# Side-chain chemistry at a nanobody interface with an HTH cro/C1-type protein

A helical surface that mixes hydrophobic side chains with arginine and lysine poses a chemical problem. A binder must cover the nonpolar patches while leaving the neighbouring charges solvated or paired. Here that surface belongs to an HTH cro/C1-type domain-containing protein, and the binder is a nanobody. All structures and effects come from computational prediction, and none has been checked by experiment.

Target sequence, possibly one domain of the protein: MTMSQTLTAGDPERARVMTMAVMRAAEKLGLSGKDLATILGVSEPTVSRMRKNEFRLEEGSKAFELGALFVRLFRSLDAITGGDSKVAHAWLRNENRALGGRPLDQIKTITGLTHGLAYLDSRRAPL

Starting nanobody: QVQLVESGGGLVQAGGTLKLSCAASGSFADSLFIAWYRQAPGKQRELVASILFDEFIFYADSVKGRFTISKDNAENTLYLRMNSLKPEDTAVYYCKALELPNGEVYSYWGQGTQVTVSS

In silico complex, binder last:
Amino acid sequence: MTMSQTLTAGDPERARVMTMAVMRAAEKLGLSGKDLATILGVSEPTVSRMRKNEFRLEEGSKAFELGALFVRLFRSLDAITGGDSKVAHAWLRNENRALGGRPLDQIKTITGLTHGLAYLDSRRAPL
Amino acid sequence: QVQLVESGGGLVQAGGTLKLSCAASGSFADSLFIAWYRQAPGKQRELVASILFDEFIFYADSVKGRFTISKDNAENTLYLRMNSLKPEDTAVYYCKALELPNGEVYSYWGQGTQVTVSS
Repeated sequence: MTMSQTLTAGDPERARVMTMAVMRAAEKLGLSGKDLATILGVSEPTVSRMRKNEFRLEEGSKAFELGALFVRLFRSLDAITGGDSKVAHAWLRNENRALGGRPLDQIKTITGLTHGLAYLDSRRAPL
Repeated sequence: QVQLVESGGGLVQAGGTLKLSCAASGSFADSLFIAWYRQAPGKQRELVASILFDEFIFYADSVKGRFTISKDNAENTLYLRMNSLKPEDTAVYYCKALELPNGEVYSYWGQGTQVTVSS
């Protein structure tokens, strides 16, 4: 068996890829720079710099960890909605009793983000 | 986890065509980012082409219009079709996958396949 796995920690390309993934997921979900900034715990100017490839979410930072959870949430939602951006957009913006509010508002806190992810993961294809 | 094996490299004259394959032995479907990188002698490894979220395709400026990346989900295989090859494309080409299984970031590299373009 040929080993091909690279060590995961300290790979600067992972910061670049995570930043790109966050920006693309936000685009697909129709998030404003303000919404994304709040979800990641960064400033709106920082989100603007991320969009211009002038800032990267560094592995080990809190913003990187929140970005990773946000991307996971997007992937779960995308899988459930079959890639339909209109359905995903609506899900985020309509009241969800299980999450205690609009998912978009709930995921602006780490507790709400993790609850939203758990909710979506429980609704994906059968285990 | 995922093992990646590249094939299809070789020696080709300038203007020629090659098709690289990267076979995955694991859950390629769990990868959010899959890509081809290359490393020329004495240079750093660079991104050539990538697919993010099975939707967003990127090409380095140096290969746009000449290279095509694609994926076959049923066979867990990533491809790079390289046309109009130039000596500057000479490099070891690597396949990469990145996934987020539990909120942690994991990346996997293949062993690489040599592409040599003679003038």

Residues are numbered sequentially along each chain, without an antibody numbering scheme. At the start, the binder's CDR1 loop touches target Val17, Met20 and Arg75. CDR2 lies around target Ala21, Arg24 and Lys28, while CDR3 runs from target Arg14 towards Phe64 and Arg72. Every substitution is in the nanobody, and each mutant is made from and compared with the best design so far.

## CDR3 and the surface around target Met18

The first mutant combines E104R and V105L, and predicted binding is much stronger. Binder Val105 rests against target Arg14 and Phe64, with a backbone hydrogen bond to Arg14. The longer leucine lacks that bond but keeps the packing and also reaches target Met18. Neither glutamate nor arginine at 104 makes a steady contact. The pose shifts, bringing binder Leu32 onto target Ala21 and breaking the salt bridge from binder Lys96 to target Asp11. Fuller hydrophobic coverage is a plausible cause, though the two effects cannot be separated. Both substitutions are carried forward.

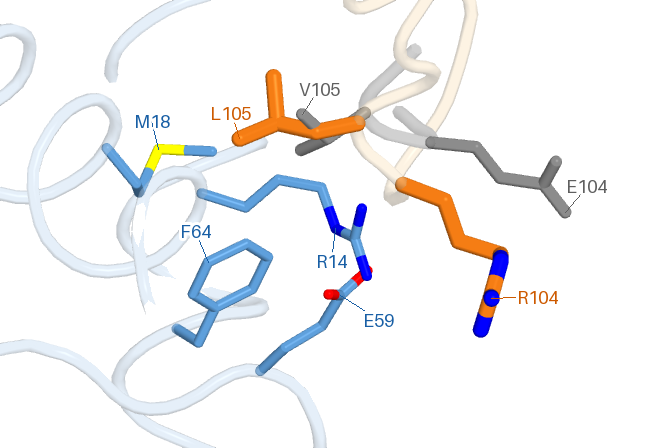
V105L and E104R with target Arg14, Met18, Glu59 and Phe64; in the close-ups, old side chains are gray, new ones orange and target residues blue. Throughout, dashed lines are the polar contacts of just the one model drawn; some don't hold up in repeat predictions, and the text doesn't count them.

With L100T and L105V together, computed binding goes down sharply. Binder Leu100 spans target Met18, Ala68, Val71 and Arg72, whereas the smaller, more polar threonine retains only Met18. Valine at 105 still meets target Met18 and Phe64 but gives up Arg14. The binder also moves, and its Glu55 and Phe56 stop packing against target Lys28. Shortening both side chains probably leaves this surface underfilled, so both leucines stay.

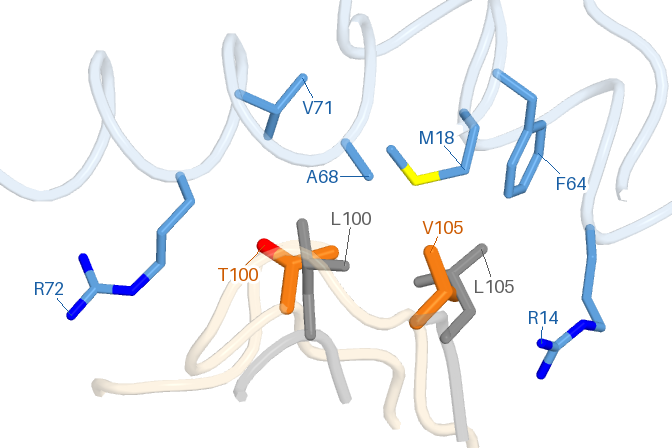
L100T and L105V with target Arg14, Met18, Phe64, Ala68, Val71 and Arg72.

The pair N102P and G103T is expected to hurt considerably. Binder Asn102 and Gly103 only graze the target helix near Arg72, and their replacements do little more, brushing target Ala68 and Leu69. The more telling changes are nearby: binder Leu100 loses target Met18, and Leu105 exchanges target Phe64 for Val17. Proline and β-branched threonine both restrict the backbone, which may disturb how the loop presents its leucines. The pair is not retained.

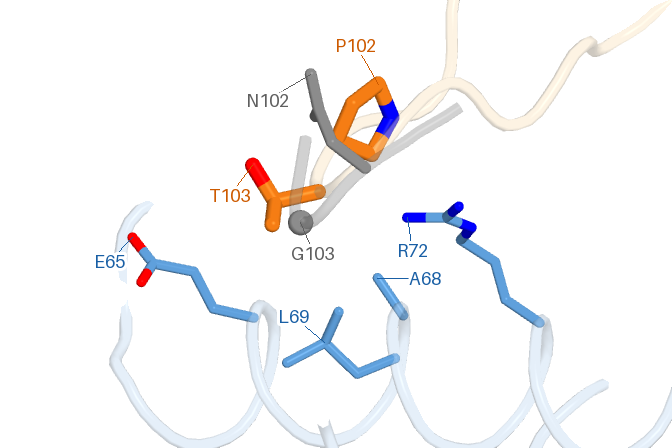
G103T and N102P with target Glu65, Ala68, Leu69 and Arg72.

## The acidic edge of CDR2 and the CDR3 loop

Pairing E55G with N102P leaves predicted binding about the same. Glycine removes binder Glu55's salt bridge and packing with target Lys28, while Pro102 settles against target Arg72. In a shifted pose, binder Asp54 forms a salt bridge with target Arg24, which may compensate. Proline at 102 can evidently be accommodated in this setting, hinting that Thr103, or its combination with proline, caused the preceding loss. The best design so far is unchanged.

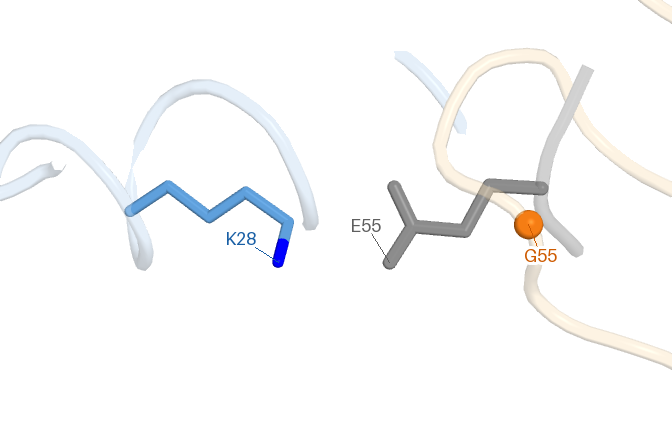
E55G with target Lys28.

On its own, F58E is expected to help. Binder Phe58, in CDR2, has no lasting contact with the target. Glutamate forms a salt bridge with target Arg16 and lies against Met20. Elsewhere, binder Leu105 gains a backbone hydrogen bond to target Arg14, and Leu32 leaves target Ala21. An acid plausibly suits this positively charged edge better than an unengaged aromatic ring. Glu58 joins Arg104 and Leu105 in the best design so far.

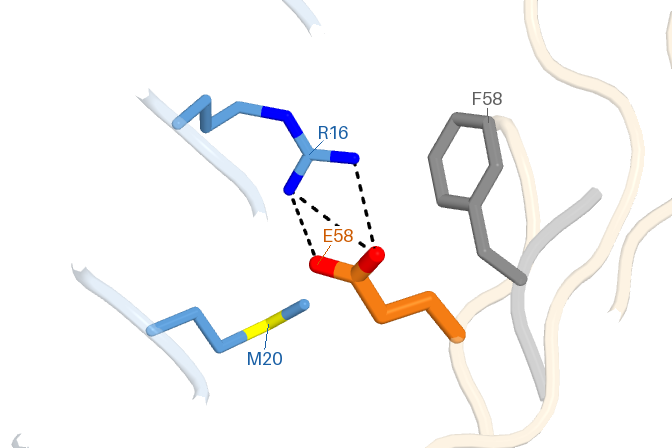
F58E with target Arg16 and Met20.

Combining E55N and L105K makes predicted binding far weaker. Asn55 cannot form a salt bridge and only skims target Lys28. Lys105 keeps none of leucine's contacts with target Arg14, Met18 and Phe64. Binder Leu100 also loses Met18, and Glu58 switches from target Arg16 to Arg24. Since an earlier mutant tolerates losing Glu55, the likelier cause is lysine, a positive charge introduced at a hydrophobic patch beside an arginine. Neither substitution is tested alone, and neither is kept.

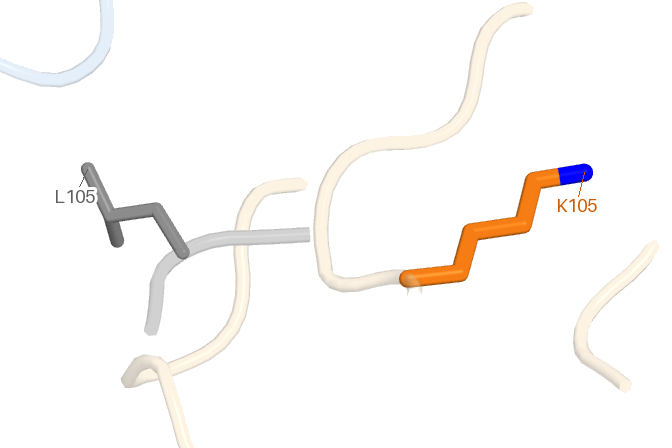
L105K, with the old binder laid onto the new pose and no target residue near enough to be drawn.

N102G has no appreciable effect on computed binding. Binder Asn102 makes only glancing contact with target Arg72, and glycine is similarly peripheral, near Ala68 and Arg72. Binder Leu98 gains packing on target Arg14 as Leu105 loses its hydrogen bond there. The asparagine side chain seems to contribute little, but removing it offers no advantage, so it remains.

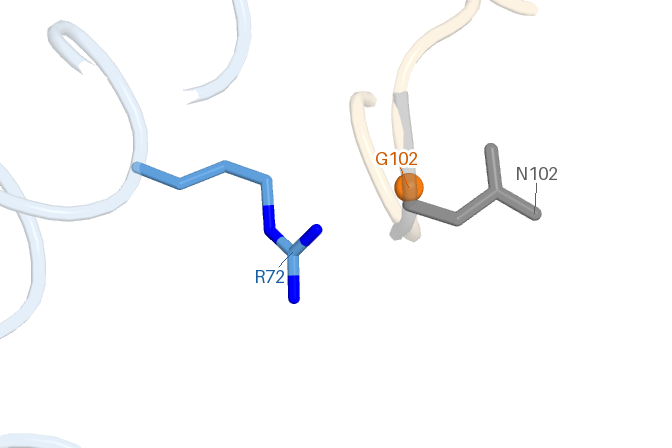
N102G with target Arg72.

After E58D, predicted binding is essentially unchanged. The shorter aspartate loses the salt bridge to target Arg16 and sits only loosely by Met20 and Arg24. Binder Leu32 and Leu98 gain some packing, while the backbone hydrogen bonds from binder Ala29 and Leu105 disappear. This qualifies the reading of F58E: its benefit may come from negative charge near the arginines, or from removing phenylalanine, more than from one particular salt bridge. Glu58 is retained.

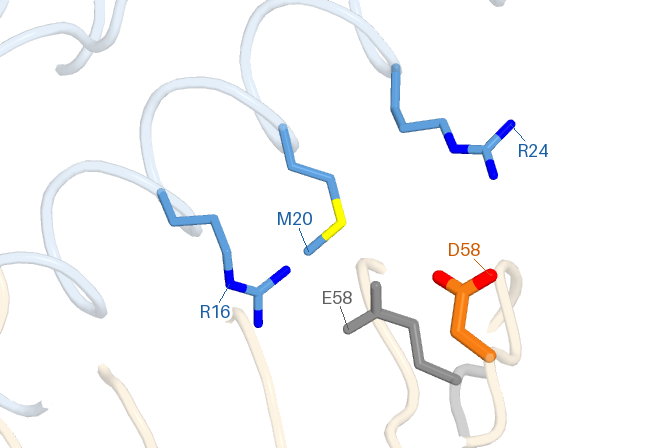
E58D with target Arg16, Met20 and Arg24.

## The surface between target Ala21 and Arg75

The CDR1 substitution L32Y is expected neither to help nor to hurt. Binder Leu32 lies against target Arg75, and the larger tyrosine extends this contact to Ala21 and Val71. Meanwhile, binder Leu100 trades packing on target Arg72 for a backbone hydrogen bond, and Leu105 loses target Met18. Gains in one loop may be offset in another, and the tyrosine is not adopted.

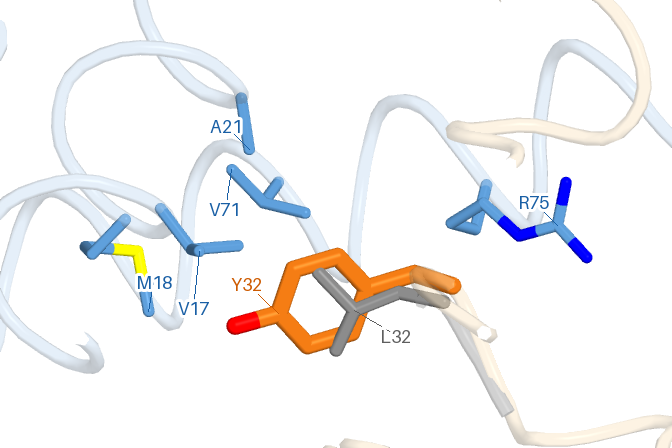
L32Y with target Val17, Met18, Ala21, Val71 and Arg75.

Computed binding goes down when F33L and F53V are combined. Binder Phe33 covers target Val17 and Met20, but leucine scarcely reaches Val17. Binder Phe53 bridges two helices, touching target Ala21, Arg24 and Ala25 on one and Val71, Phe74 and Arg75 on the other. Valine holds only Phe74 and Arg75. The pose changes, placing binder Glu55 near the like charge of target Asp78. Lost aromatic surface is a reasonable explanation, although this mutant cannot show which ring matters more. Both phenylalanines stay.

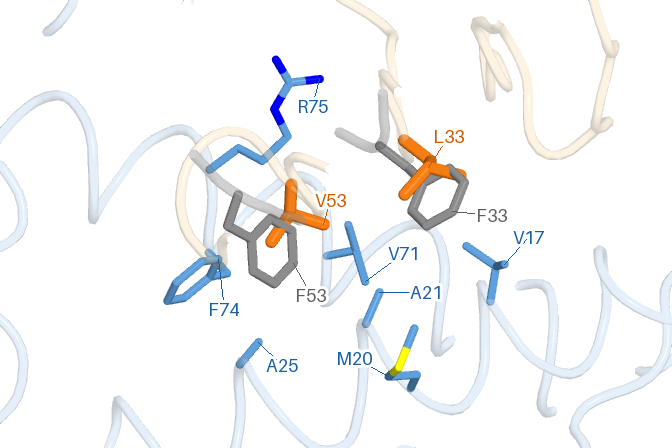
F53V and F33L with target Val17, Met20, Ala21, Ala25, Val71, Phe74 and Arg75.

Predicted binding is weaker with L100F. Phenylalanine touches the same target residues as binder Leu100, namely Met18, Ala68, Val71 and Arg72, so the contacts do not explain the decline. A rigid, flat ring may fit this space less well than a branched aliphatic chain. Leucine is kept.

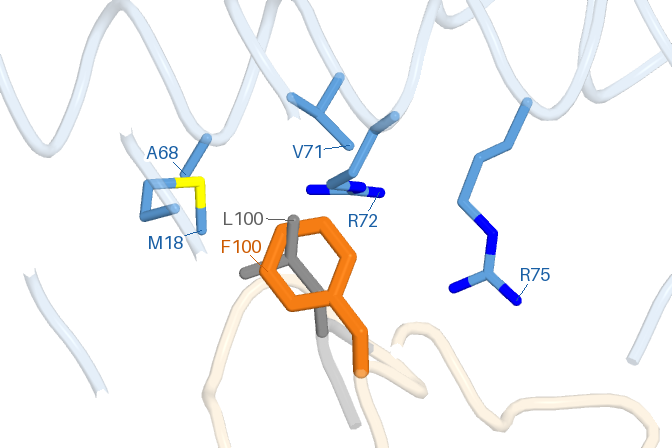
L100F with target Met18, Ala68, Val71, Arg72 and Arg75.

For S31A, computed binding holds roughly level. Binder Ser31 lies at the fringe of target Arg75. Ala31 makes a backbone hydrogen bond to that arginine, while the one from binder Ala29 is lost. The CDR1 backbone thus appears able to engage Arg75 in alternative ways, without needing the serine hydroxyl. The substitution is not carried forward.

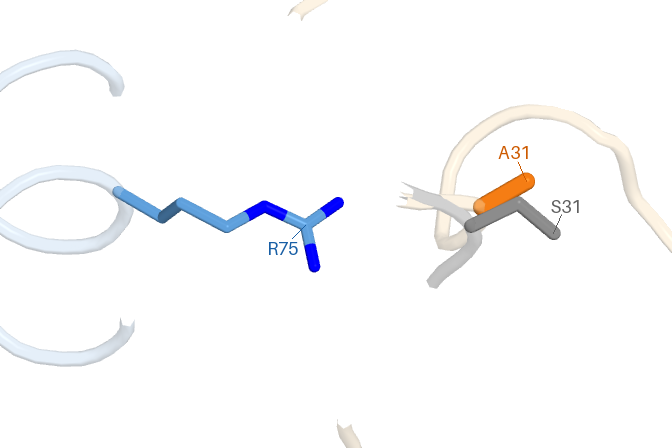
S31A with target Arg75.

L52F is expected to hurt substantially. Binder Leu52 sits against target Met20, Ala21 and Arg24, and phenylalanine exchanges Arg24 for Val17. Other binder residues lose packing too: Phe33 with target Met20, Phe53 with Ala25, and Tyr37 with Glu13. A new salt bridge from binder Glu55 to target Arg24 does not make up the difference. The ring probably crowds a closely fitted cluster, and Leu52 stays.

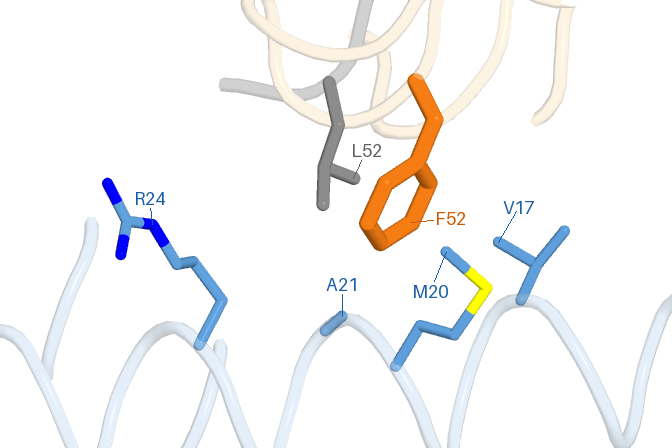
L52F with target Val17, Met20, Ala21 and Arg24.

With F53V alone, predicted binding is weaker. Valine again keeps target Phe74 and Arg75 while giving up Ala21, Arg24, Ala25 and Val71. The pose again shifts, binder Glu55 approaches target Asp78, and binder Phe33, though unchanged, loses target Met20. This substitution is therefore sufficient to cause a decline, probably because valine is too short to bridge the helices. The separate effect of F33L remains unresolved, and Phe53 is retained.

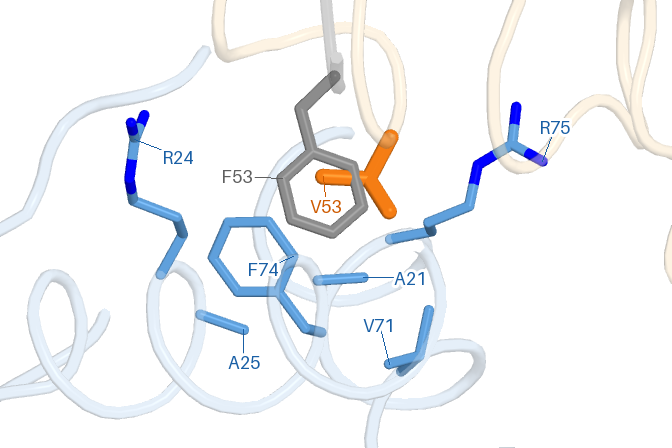
F53V with target Ala21, Arg24, Ala25, Val71, Phe74 and Arg75.

## CDR3 beside target Glu65

G103A makes little difference to computed binding. Binder Gly103 passes lightly over target Phe64, Ala68 and Arg72, whereas alanine's methyl group meets Glu65. Binder Leu98 gains packing on target Arg14, while Leu105 loses its hydrogen bond there and Glu55 its packing on target Lys28. Glycine is thus not essential, and any difficulty with threonine may reflect its size, its branching or the adjacent proline. Alanine is not adopted.

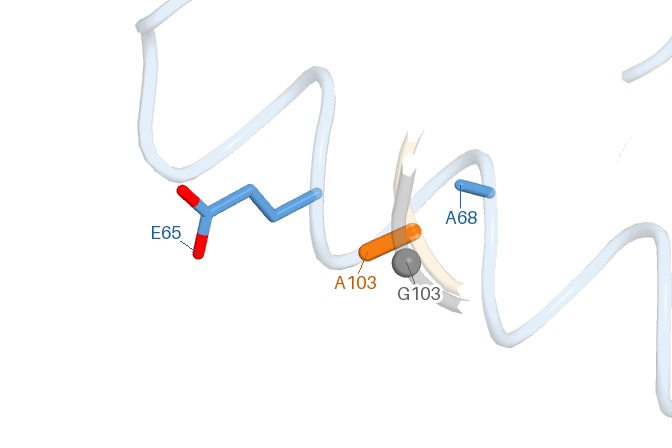
G103A with target Glu65 and Ala68.

## The complete interface

The best design overall carries F58E, E104R and V105L. Its predicted binding is much stronger than that of the starting nanobody, and its interface is modelled with confidence.

Final nanobody: QVQLVESGGGLVQAGGTLKLSCAASGSFADSLFIAWYRQAPGKQRELVASILFDEFIEYADSVKGRFTISKDNAENTLYLRMNSLKPEDTAVYYCKALELPNGRLYSYWGQGTQVTVSS

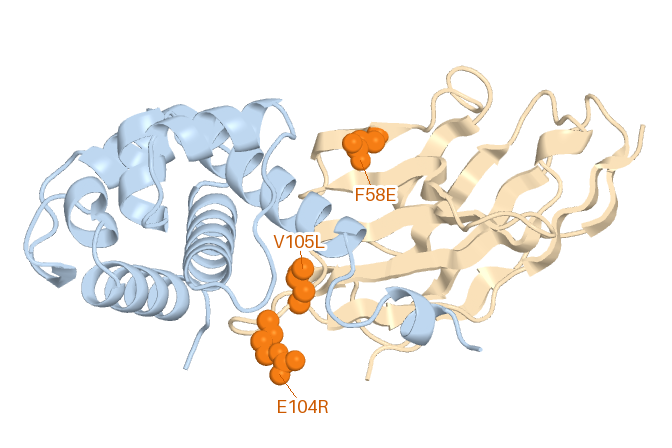
The final complex, with the target in pale blue, the binder in pale orange and side chains that differ from the start as orange spheres.

The predictions favor closely fitted hydrophobic side chains at the centre of this site. On the binder, these are leucine at 52 against target Met20 and Ala21, phenylalanine at 53 between the helices, and leucine at 100 over target Met18, Ala68 and Val71. Leucine at 105, by target Met18 and Phe64, is also favored, though its evidence comes from paired substitutions and its gain cannot be separated from Arg104. At the basic edge, either acid serves at binder position 58. Binder positions 31, 32, 55 and 102 tolerate some variation, and 103 accepts glycine or alanine.

The predictions argue against phenylalanine at 52 or 100 and valine at 53. Less directly, they disfavor shrinking both CDR3 leucines, placing lysine at 105, or combining Pro102 with Thr103. For this target, the modelled preference is for side chains of matching size and shape in the core, with negative charge near Arg16 and Arg24.